Biochemist: The starting design is a 73-residue minibinder against a bacterial methylmalonyl-CoA mutase.

The target sequence: MEKKIRVLIAKPGLDGHDRGAKVVAKALRDAGMEVIYTGLRQTPEQIIQSAIQEDVDVIGLSILSGAHMSICKKILKLMEENDFNVPVFVGGIIPANDAVELKKMGIKEVFGPGTPLNTIVKKIQNFFTEVKN

The starting binder: QNYLSFLSPKEIIKMMEKAKEEKNSYGMAIFLDYRDEIYEKIKKEDKDKELLKKFKKYTKYFDKVEKEILKDF

The predicted pose of the binder on its target:
């Protein structure tokens, strides 16, 4: 790949388990992306500040706490307020109706436990990479 | 907790089985992240312990797969 996609992987809230986020971060890195993993218990404000400082191309949120609706609203609002517009992807066990609402709010994709790891990698790659001959 | 309220223990175990069959390492990691919540849900609703037995078998296998994936991370 000629360009490296810069991905911020963040785990907002008080959830102490980050297994899904780590597995995704490893897969993205193995696919040649630059991965910034912020660690646990980040506020939306901290996440957006990190994303701006690192000049990331995409934000991936791992939300297992049940606060996905409120966290995503805050993230998108902070992005608008800071004039920082990158795709936001969300992972977790998220109810189907909530996934629909998140996409209406502007979340690009919602991944669940039925989503193969390689599909996640490909969707991020295909969104940002130009088609090569 | 609240998201798992949309899924029965039988549905959750089927999803874990499918993750194992398809070698879906992301799904396996997600189910490990929810391990305690799934365990409590099965305990409340699984009277004959068949689902709990499958749950323990799948989580043991998922732990092994995760350790292999993350050994260099």
């Amino acid at each position: 790949m000629e360009k490296k996609i810069r991905v911020l992987i963040a785990k907002p809230g008080l959830d102490g388990h980050d297994r899904g986020a780590k597995v995704v971060a490893k897969a993205l890195r193995d696919a040649g992306m630059e991965v910034i993993y912020t660690g646990l218990r980040q506020t939306p404000e901290q996440i957006i500040q990190s994303a701006i400082q690192e000049d990331v191309d995409v934000i991936g949120l791992s939300i297992l706490s049940g606060a996905h609706m409120s966290i995503c609203k805050k993230i998108l609002k902070l992005m608008e307020e800071n004039d920082f517009n990158v795709p936001v992807f969300v992972g977790g066990i998220i109810p189907a109706n909530d996934a629909v609402e998140l996409k209406k709010m502007g979340i690009k994709e919602v991944f669940g436990p039925g989503t193969p790891l390689n599909t996640i990698v490909k969707k991020i790659q295909n969104f940002f990479t130009e088609v090569k001959n | 907790q609240n998201y798992l309220s949309f899924l029965s223990p039988k549905e959750i175990i089927k999803m874990m089985e499918k993750a194992k069959e398809e070698k879906n390492s992301y799904g396996m990691a997600i189910f490990l992240d929810y391990r305690d919540e799934i365990y409590e849900k099965i305990k409340k609703e699984d009277k004959d312990k068949e689902l709990l037995k499958k749950f323990k078998k799948y989580t043991k296998y998922f732990d092994k797969v995760e350790k292999e994936i993350l050994k260099d991370f």

How does it sit?

Structural biologist: Every structure and binding outcome here is computed, not measured. The binder's second helix lays Y26, I30, F31 and Y34 across a largely hydrophobic target surface that includes L64, I93, P113 and L117, while binder D33 meets the backbone of target R19 and G20. The third helix and tail run along target R19 to R29, and an early binder loop reaches target P95. Each candidate is made from, and compared with, the best design so far, which we call the reference.

Biochemist: Give a verdict on the binder swap D33M: tighter, looser or the same?

Structural biologist: Looser, by prediction. Besides its backbone hydrogen bonds, binder D33 fits against target H17, R19 and L64. Methionine has no carboxylate to make those bonds, which may explain the loss, but its placement is too uncertain to describe its contacts.

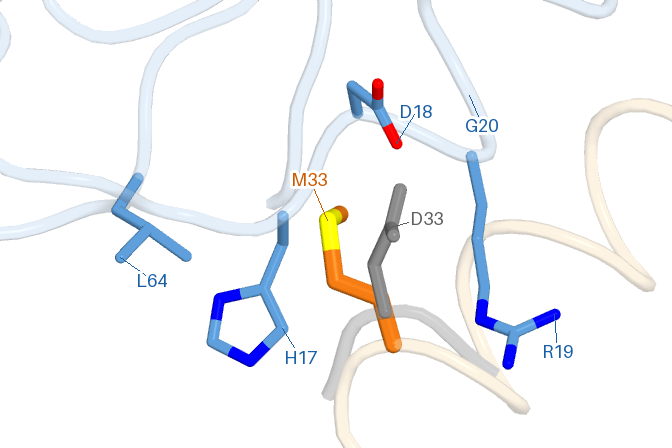
Binder swap D33M, with the old side chain gray, the new one orange, and target H17, D18, R19, G20 and L64 blue. Dashes in these pictures mark polar contacts in a single prediction; the text follows the consensus of the predictions, so the two can differ.

Biochemist: Would trading the reference for I69V improve our hit?

Structural biologist: Yes, a predicted improvement, and it becomes the reference. At this third-helix position, both residues hydrogen-bond through their backbone to target K26. The smaller valine also settles against target V23, suggesting a better hydrophobic fit.

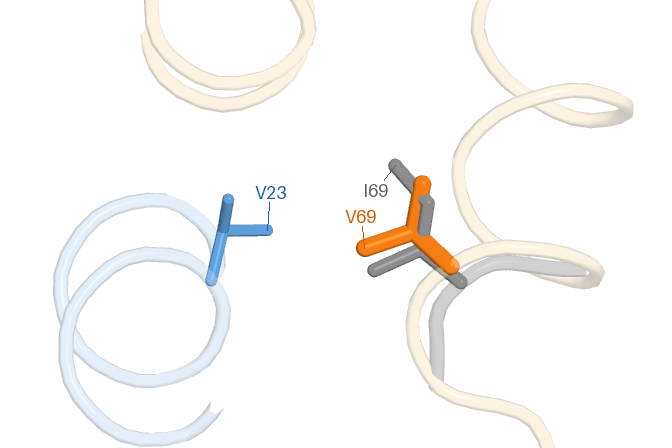
Binder swap I69V beside target V23.

Biochemist: Does the L7F candidate bind more tightly or more loosely than the reference?

Structural biologist: More loosely, as modelled. L7, in the binder's early loop, only grazes target I93, and phenylalanine finds no lasting contact. Binder Y3 gains contact with I93 while binder F6 loses it, so the ring may disturb the loop without contributing anything itself.

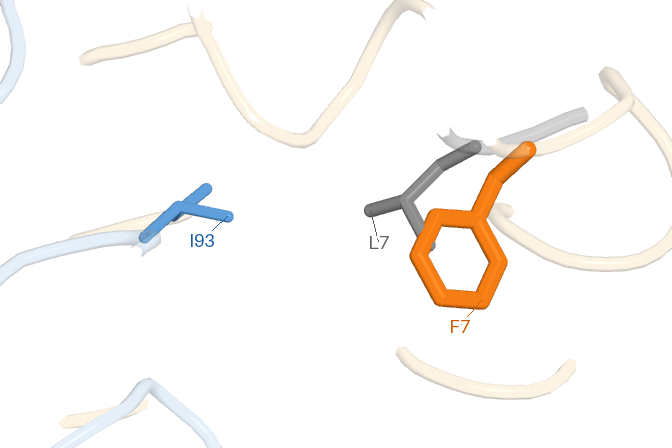
Binder swap L7F near target I93.

Biochemist: Does D63L undermine the reference, match it or build on it?

Structural biologist: It keeps pace in the predictions, and the reference stays. Binder D63, on the third helix, forms a salt bridge with target R19 in the starting design but only brushes it in this reference. Leucine brushes it too, so little seems to be at stake.

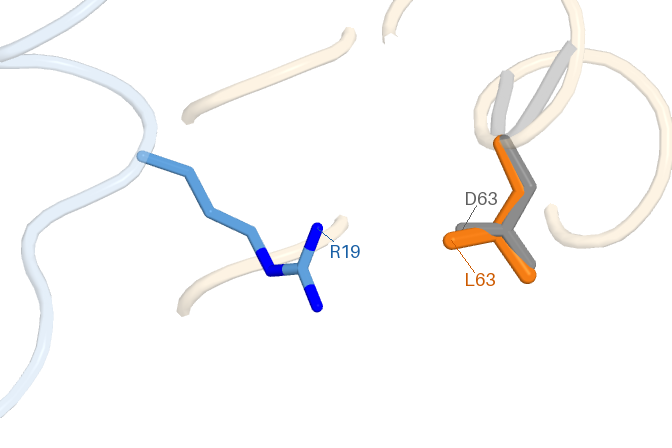
Binder swap D63L near target R19.

Biochemist: What is the verdict on N24T?

Structural biologist: Looser predicted binding. Binder N24, in the loop before the second helix, hydrogen-bonds to the backbone of target P113 and T115. Threonine instead rests against target G114 and P116, and the binder's early loop shifts its contacts. The shorter side chain probably cannot reproduce the amide's bonding geometry.

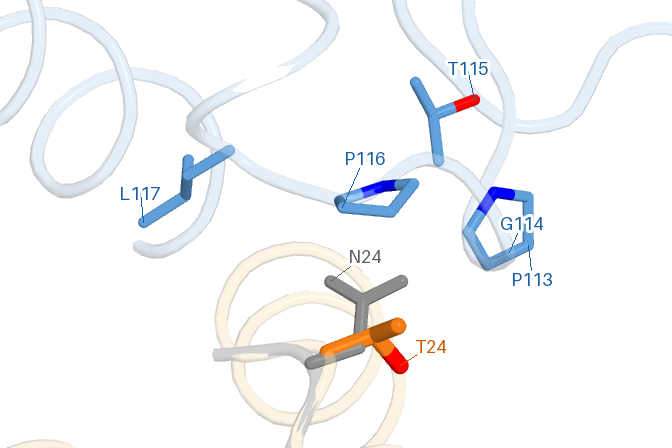
Binder swap N24T with target P113 through L117.

Biochemist: Would taking E66A improve our hit?

Structural biologist: Yes, a computed improvement, and it joins I69V in the reference. Binder E66, on the third helix, forms a salt bridge with target R19, which alanine hardly reaches. Binder D33 now makes that bridge, while binder V69 loses its contacts with target V23 and K26. Removing a competing carboxylate may free the arginine for a better-placed partner.

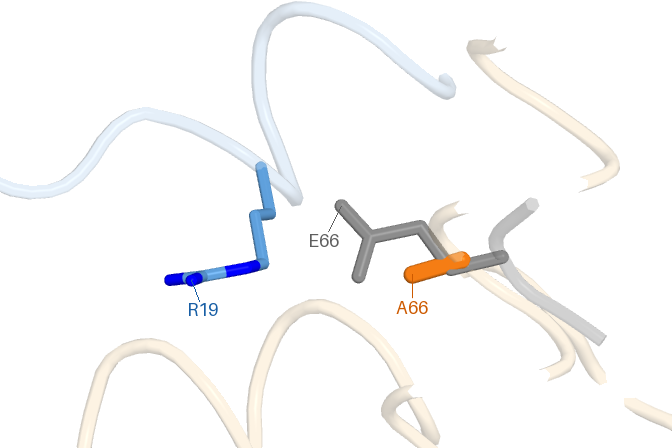
Binder swap E66A beside target R19.

Biochemist: With S25I and D33H together, is binding tighter or looser?

Structural biologist: Looser than the reference, by prediction. On the second helix, isoleucine makes fuller contact with target V23 and L117 than serine does. Histidine touches target L64 and bonds to the backbone of target H17, but gives up aspartate's salt bridge and its bonds to target R19 and G20. That loss may dominate, though this pair alone cannot separate the swaps.

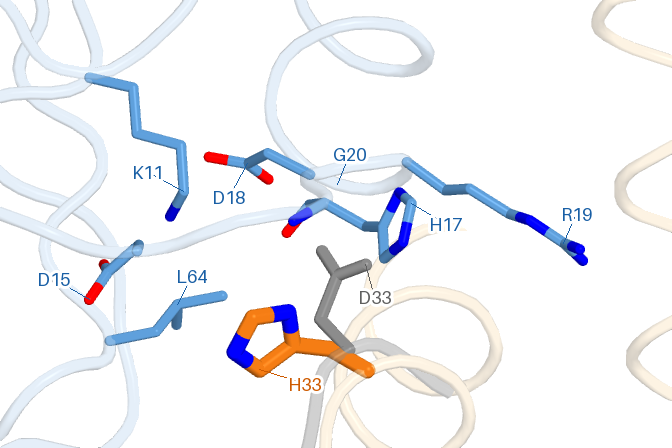
Binder swap D33H, from the paired candidate, with target residues including H17, R19, G20 and L64.

Biochemist: Does A29Q undermine the reference or build on it?

Structural biologist: It undermines predicted binding. Both alanine and glutamine lie against target R19 and V23 from the second helix, but with glutamine, binder D33 loses its salt bridge to R19. The longer side chain may crowd the arginine out of position.

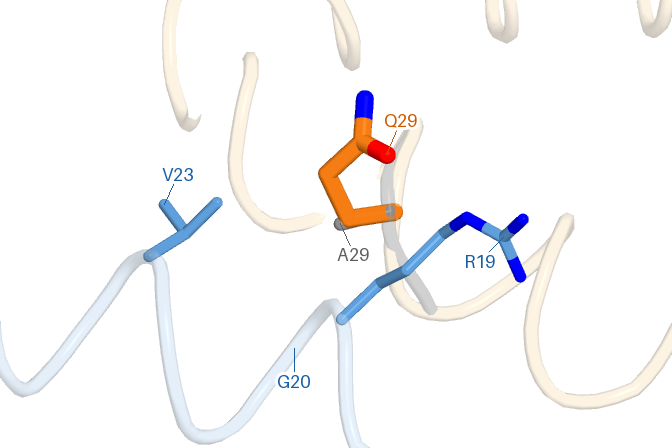
Binder swap A29Q with target R19, G20 and V23.

Biochemist: And F31W: tighter, looser or the same?

Structural biologist: Looser, as computed. Either ring covers target I93 and P113, so the added bulk brings no new partner. Meanwhile, binder Y34 moves its hydrogen bond from the backbone of target I93 to that of L64, hinting that tryptophan shifts the local fit.

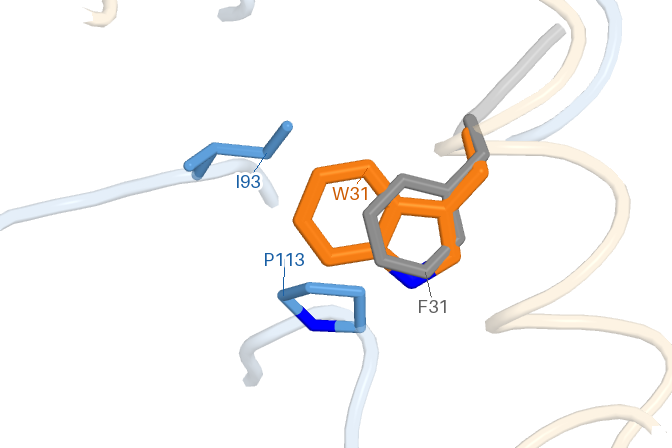
Binder swap F31W against target I93 and P113.

Biochemist: Would replacing the reference with L70Q be an improvement?

Structural biologist: No, a large predicted setback. Binder L70, on the third helix, nestles against target K22 and V23, whereas glutamine holds no stable contact. Valine and the hydrocarbon stem of lysine offer a greasy surface, which probably suits leucine much better than a polar amide.

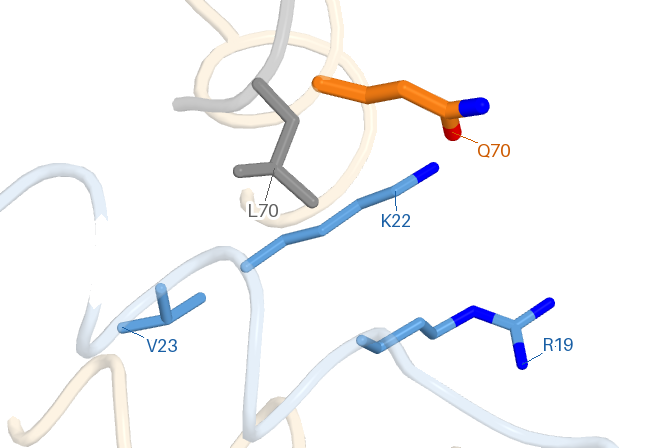
Binder swap L70Q with target R19, K22 and V23.

Biochemist: Does R35N bind more tightly or more loosely?

Structural biologist: Neither; it is expected to bind about as well, so R35 stays. That second-helix arginine puts a positive charge near target R19. Asparagine removes the charge but makes no consistent contact, suggesting that the repulsion costs little.

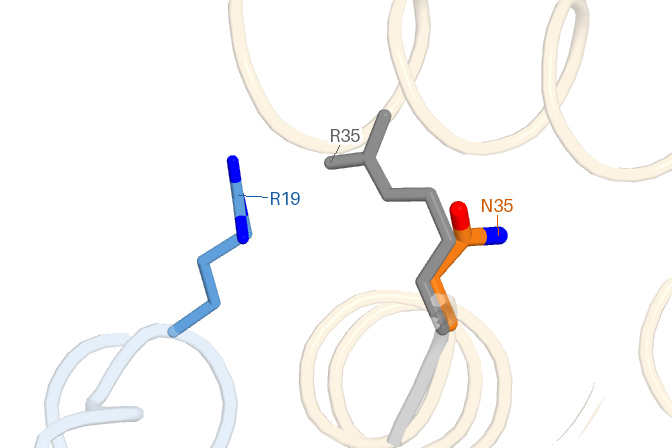
Binder swap R35N near target R19.

Biochemist: Do L32V and D33M together undermine the reference or add to it?

Structural biologist: They undermine it severely in the predictions. Binder L32 leans on target R19, which the shorter valine scarcely reaches. Methionine touches target H17, D18, R19 and L64 without aspartate's hydrogen bonds or salt bridge. R19 now pairs with binder D63 and lies near the like-charged binder K67. The arginine's surroundings seem disrupted, but L32V never appears alone, so its share is unclear.

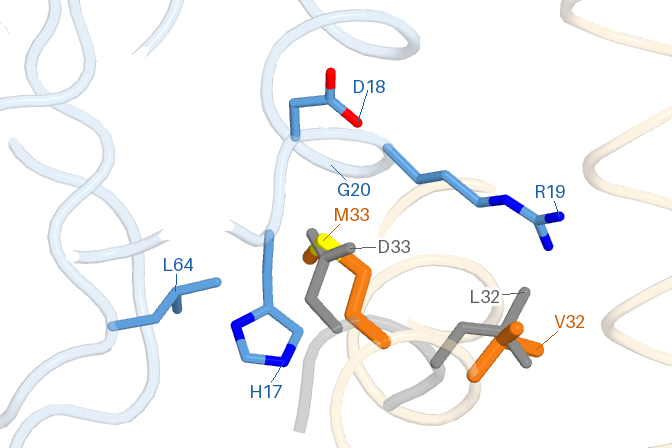
Binder swaps L32V and D33M with target H17, D18, R19, G20 and L64.

Biochemist: Your verdict on F31L?

Structural biologist: Looser, as modelled. Leucine keeps phenylalanine's contact with target P113 but loses I93. Binder F6 also lets go of target I93 and I94, and binder Y34 loses its bond to the I93 backbone, despite some gains elsewhere. Taken with tryptophan, this suggests phenylalanine has the size and shape this spot prefers.

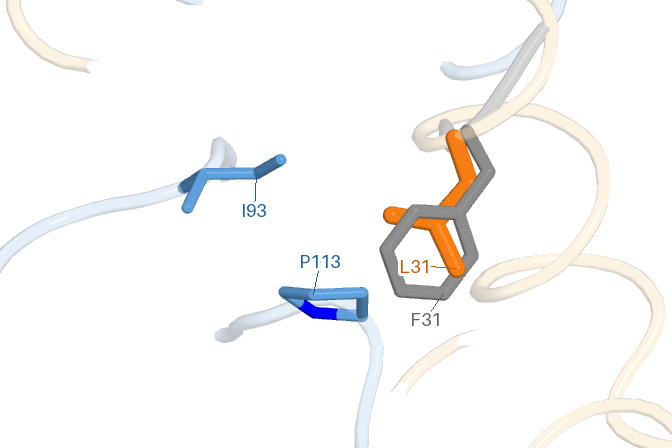
Binder swap F31L with target I93 and P113.

Biochemist: Would I30F with Y34W improve our hit?

Structural biologist: No, a major computed setback. Phenylalanine adds target L64 to isoleucine's contacts with I93 and P113. Tryptophan keeps target L64 and reaches H17, but loses tyrosine's contact and hydrogen bond with I93. Binder F6 comes away from target I93, I94 and P95. Together the larger side chains may overfill this region, though neither can be singled out.

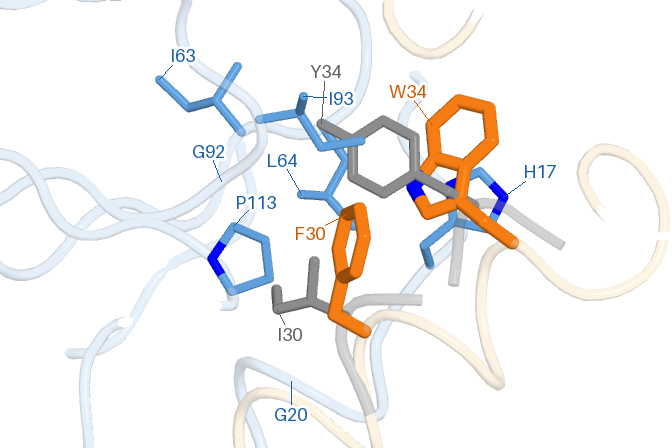
Binder swaps I30F and Y34W with target residues including H17, L64, I93 and P113.

Biochemist: Does D33H alone bind more tightly or more loosely?

Structural biologist: More loosely, the predictions say. Histidine again touches target L64 and bonds to the H17 backbone, forfeiting aspartate's polar links to target R19 and G20. Binder A29 and L32 also lose contacts. So this swap is unfavorable even without S25I, plausibly because the ring cannot stand in for a compact negative charge.

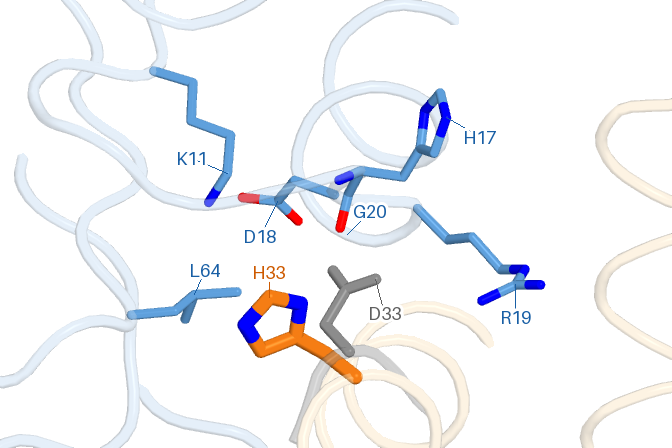
Binder swap D33H with target K11, H17, D18, R19, G20 and L64.

Biochemist: Does D33F undermine the reference, keep pace or build on it?

Structural biologist: It undermines modelled binding. Phenylalanine lies against target D15, H17 and L64, but aspartate's hydrogen bonds and salt bridge are gone, and target R19 turns to binder D63. As with methionine and histidine, surface contact apparently cannot repay the loss of the carboxylate.

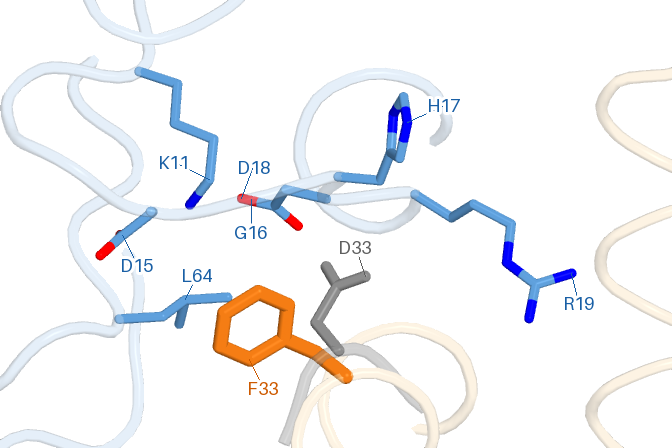
Binder swap D33F with target residues including D15, H17, R19 and L64.

Biochemist: Give a verdict on I30V with Y34S: tighter, looser or the same?

Structural biologist: Tighter, by prediction, and both swaps enter the reference. Valine retains isoleucine's contacts with target I93 and P113 and adds L64. Serine only skims target L64 and I93, giving up tyrosine's close contact and hydrogen bond. Binder Y3 gains target I93 and loses G66. Smaller side chains may let the helix seat better, but the contacts do not fully explain the gain, and neither swap can take sole credit.

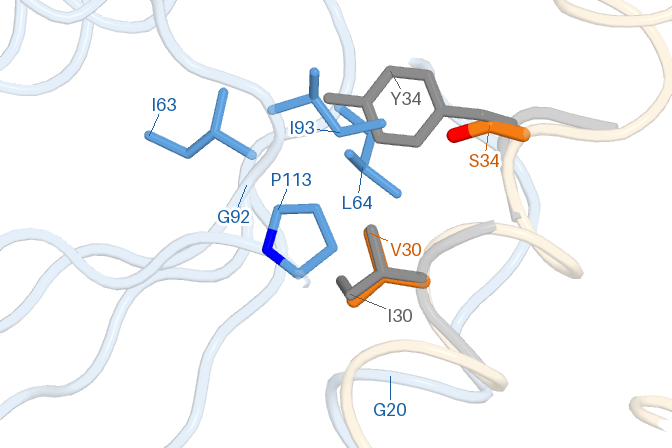
Binder swaps I30V and Y34S with target residues including L64, G92, I93 and P113.

Biochemist: Which design comes out best overall?

Structural biologist: The one carrying I30V, Y34S, E66A and I69V. It is predicted to bind far better than the start, and its interface is modelled with confidence.

Its sequence: QNYLSFLSPKEIIKMMEKAKEEKNSYGMAVFLDSRDEIYEKIKKEDKDKELLKKFKKYTKYFDKVAKEVLKDF

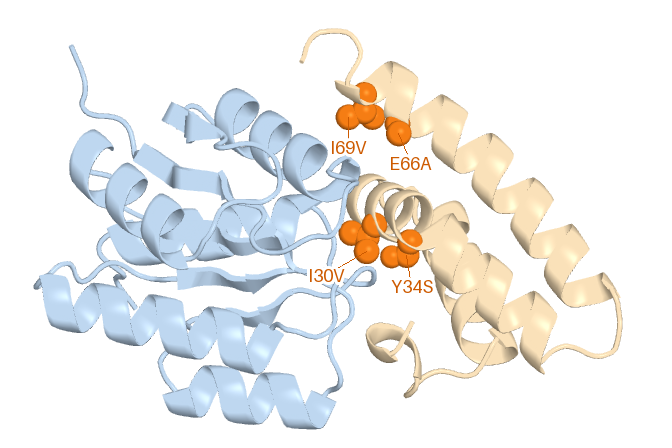
The whole final complex, with the target pale blue, the binder pale orange and the side chains that differ from the start as orange spheres.

Biochemist: So what does this target want from a binder?

Structural biologist: The predictions favor a polar anchor with closely fitted hydrophobic contacts around it. The anchor is binder D33, which bonds to the backbone of target R19 and G20 and pairs with the arginine's charge. Around it on the binder, they favor alanine at 29 and 66, with L32 still against that arginine. Binder N24 supplies another polar hold, on the backbone of target P113 and T115.

For the hydrophobic surface, they favor binder F31 against target I93 and P113, binder L70 against target K22 and V23, and the compact binder pair V30 and S34. Binder V69 helps when introduced, though its direct contacts do not persist. Binder Y3, F6, Y26 and F73 also line the interface, but no swap tests them, while binder positions 35 and 63 tolerate the swaps tried.

On the binder, the predictions argue against replacing the carboxylate at 33, shortening N24 to threonine, putting a polar residue at 70, adding bulk at 7 or 29, making 31 larger or smaller, and enlarging 30 and 34 together.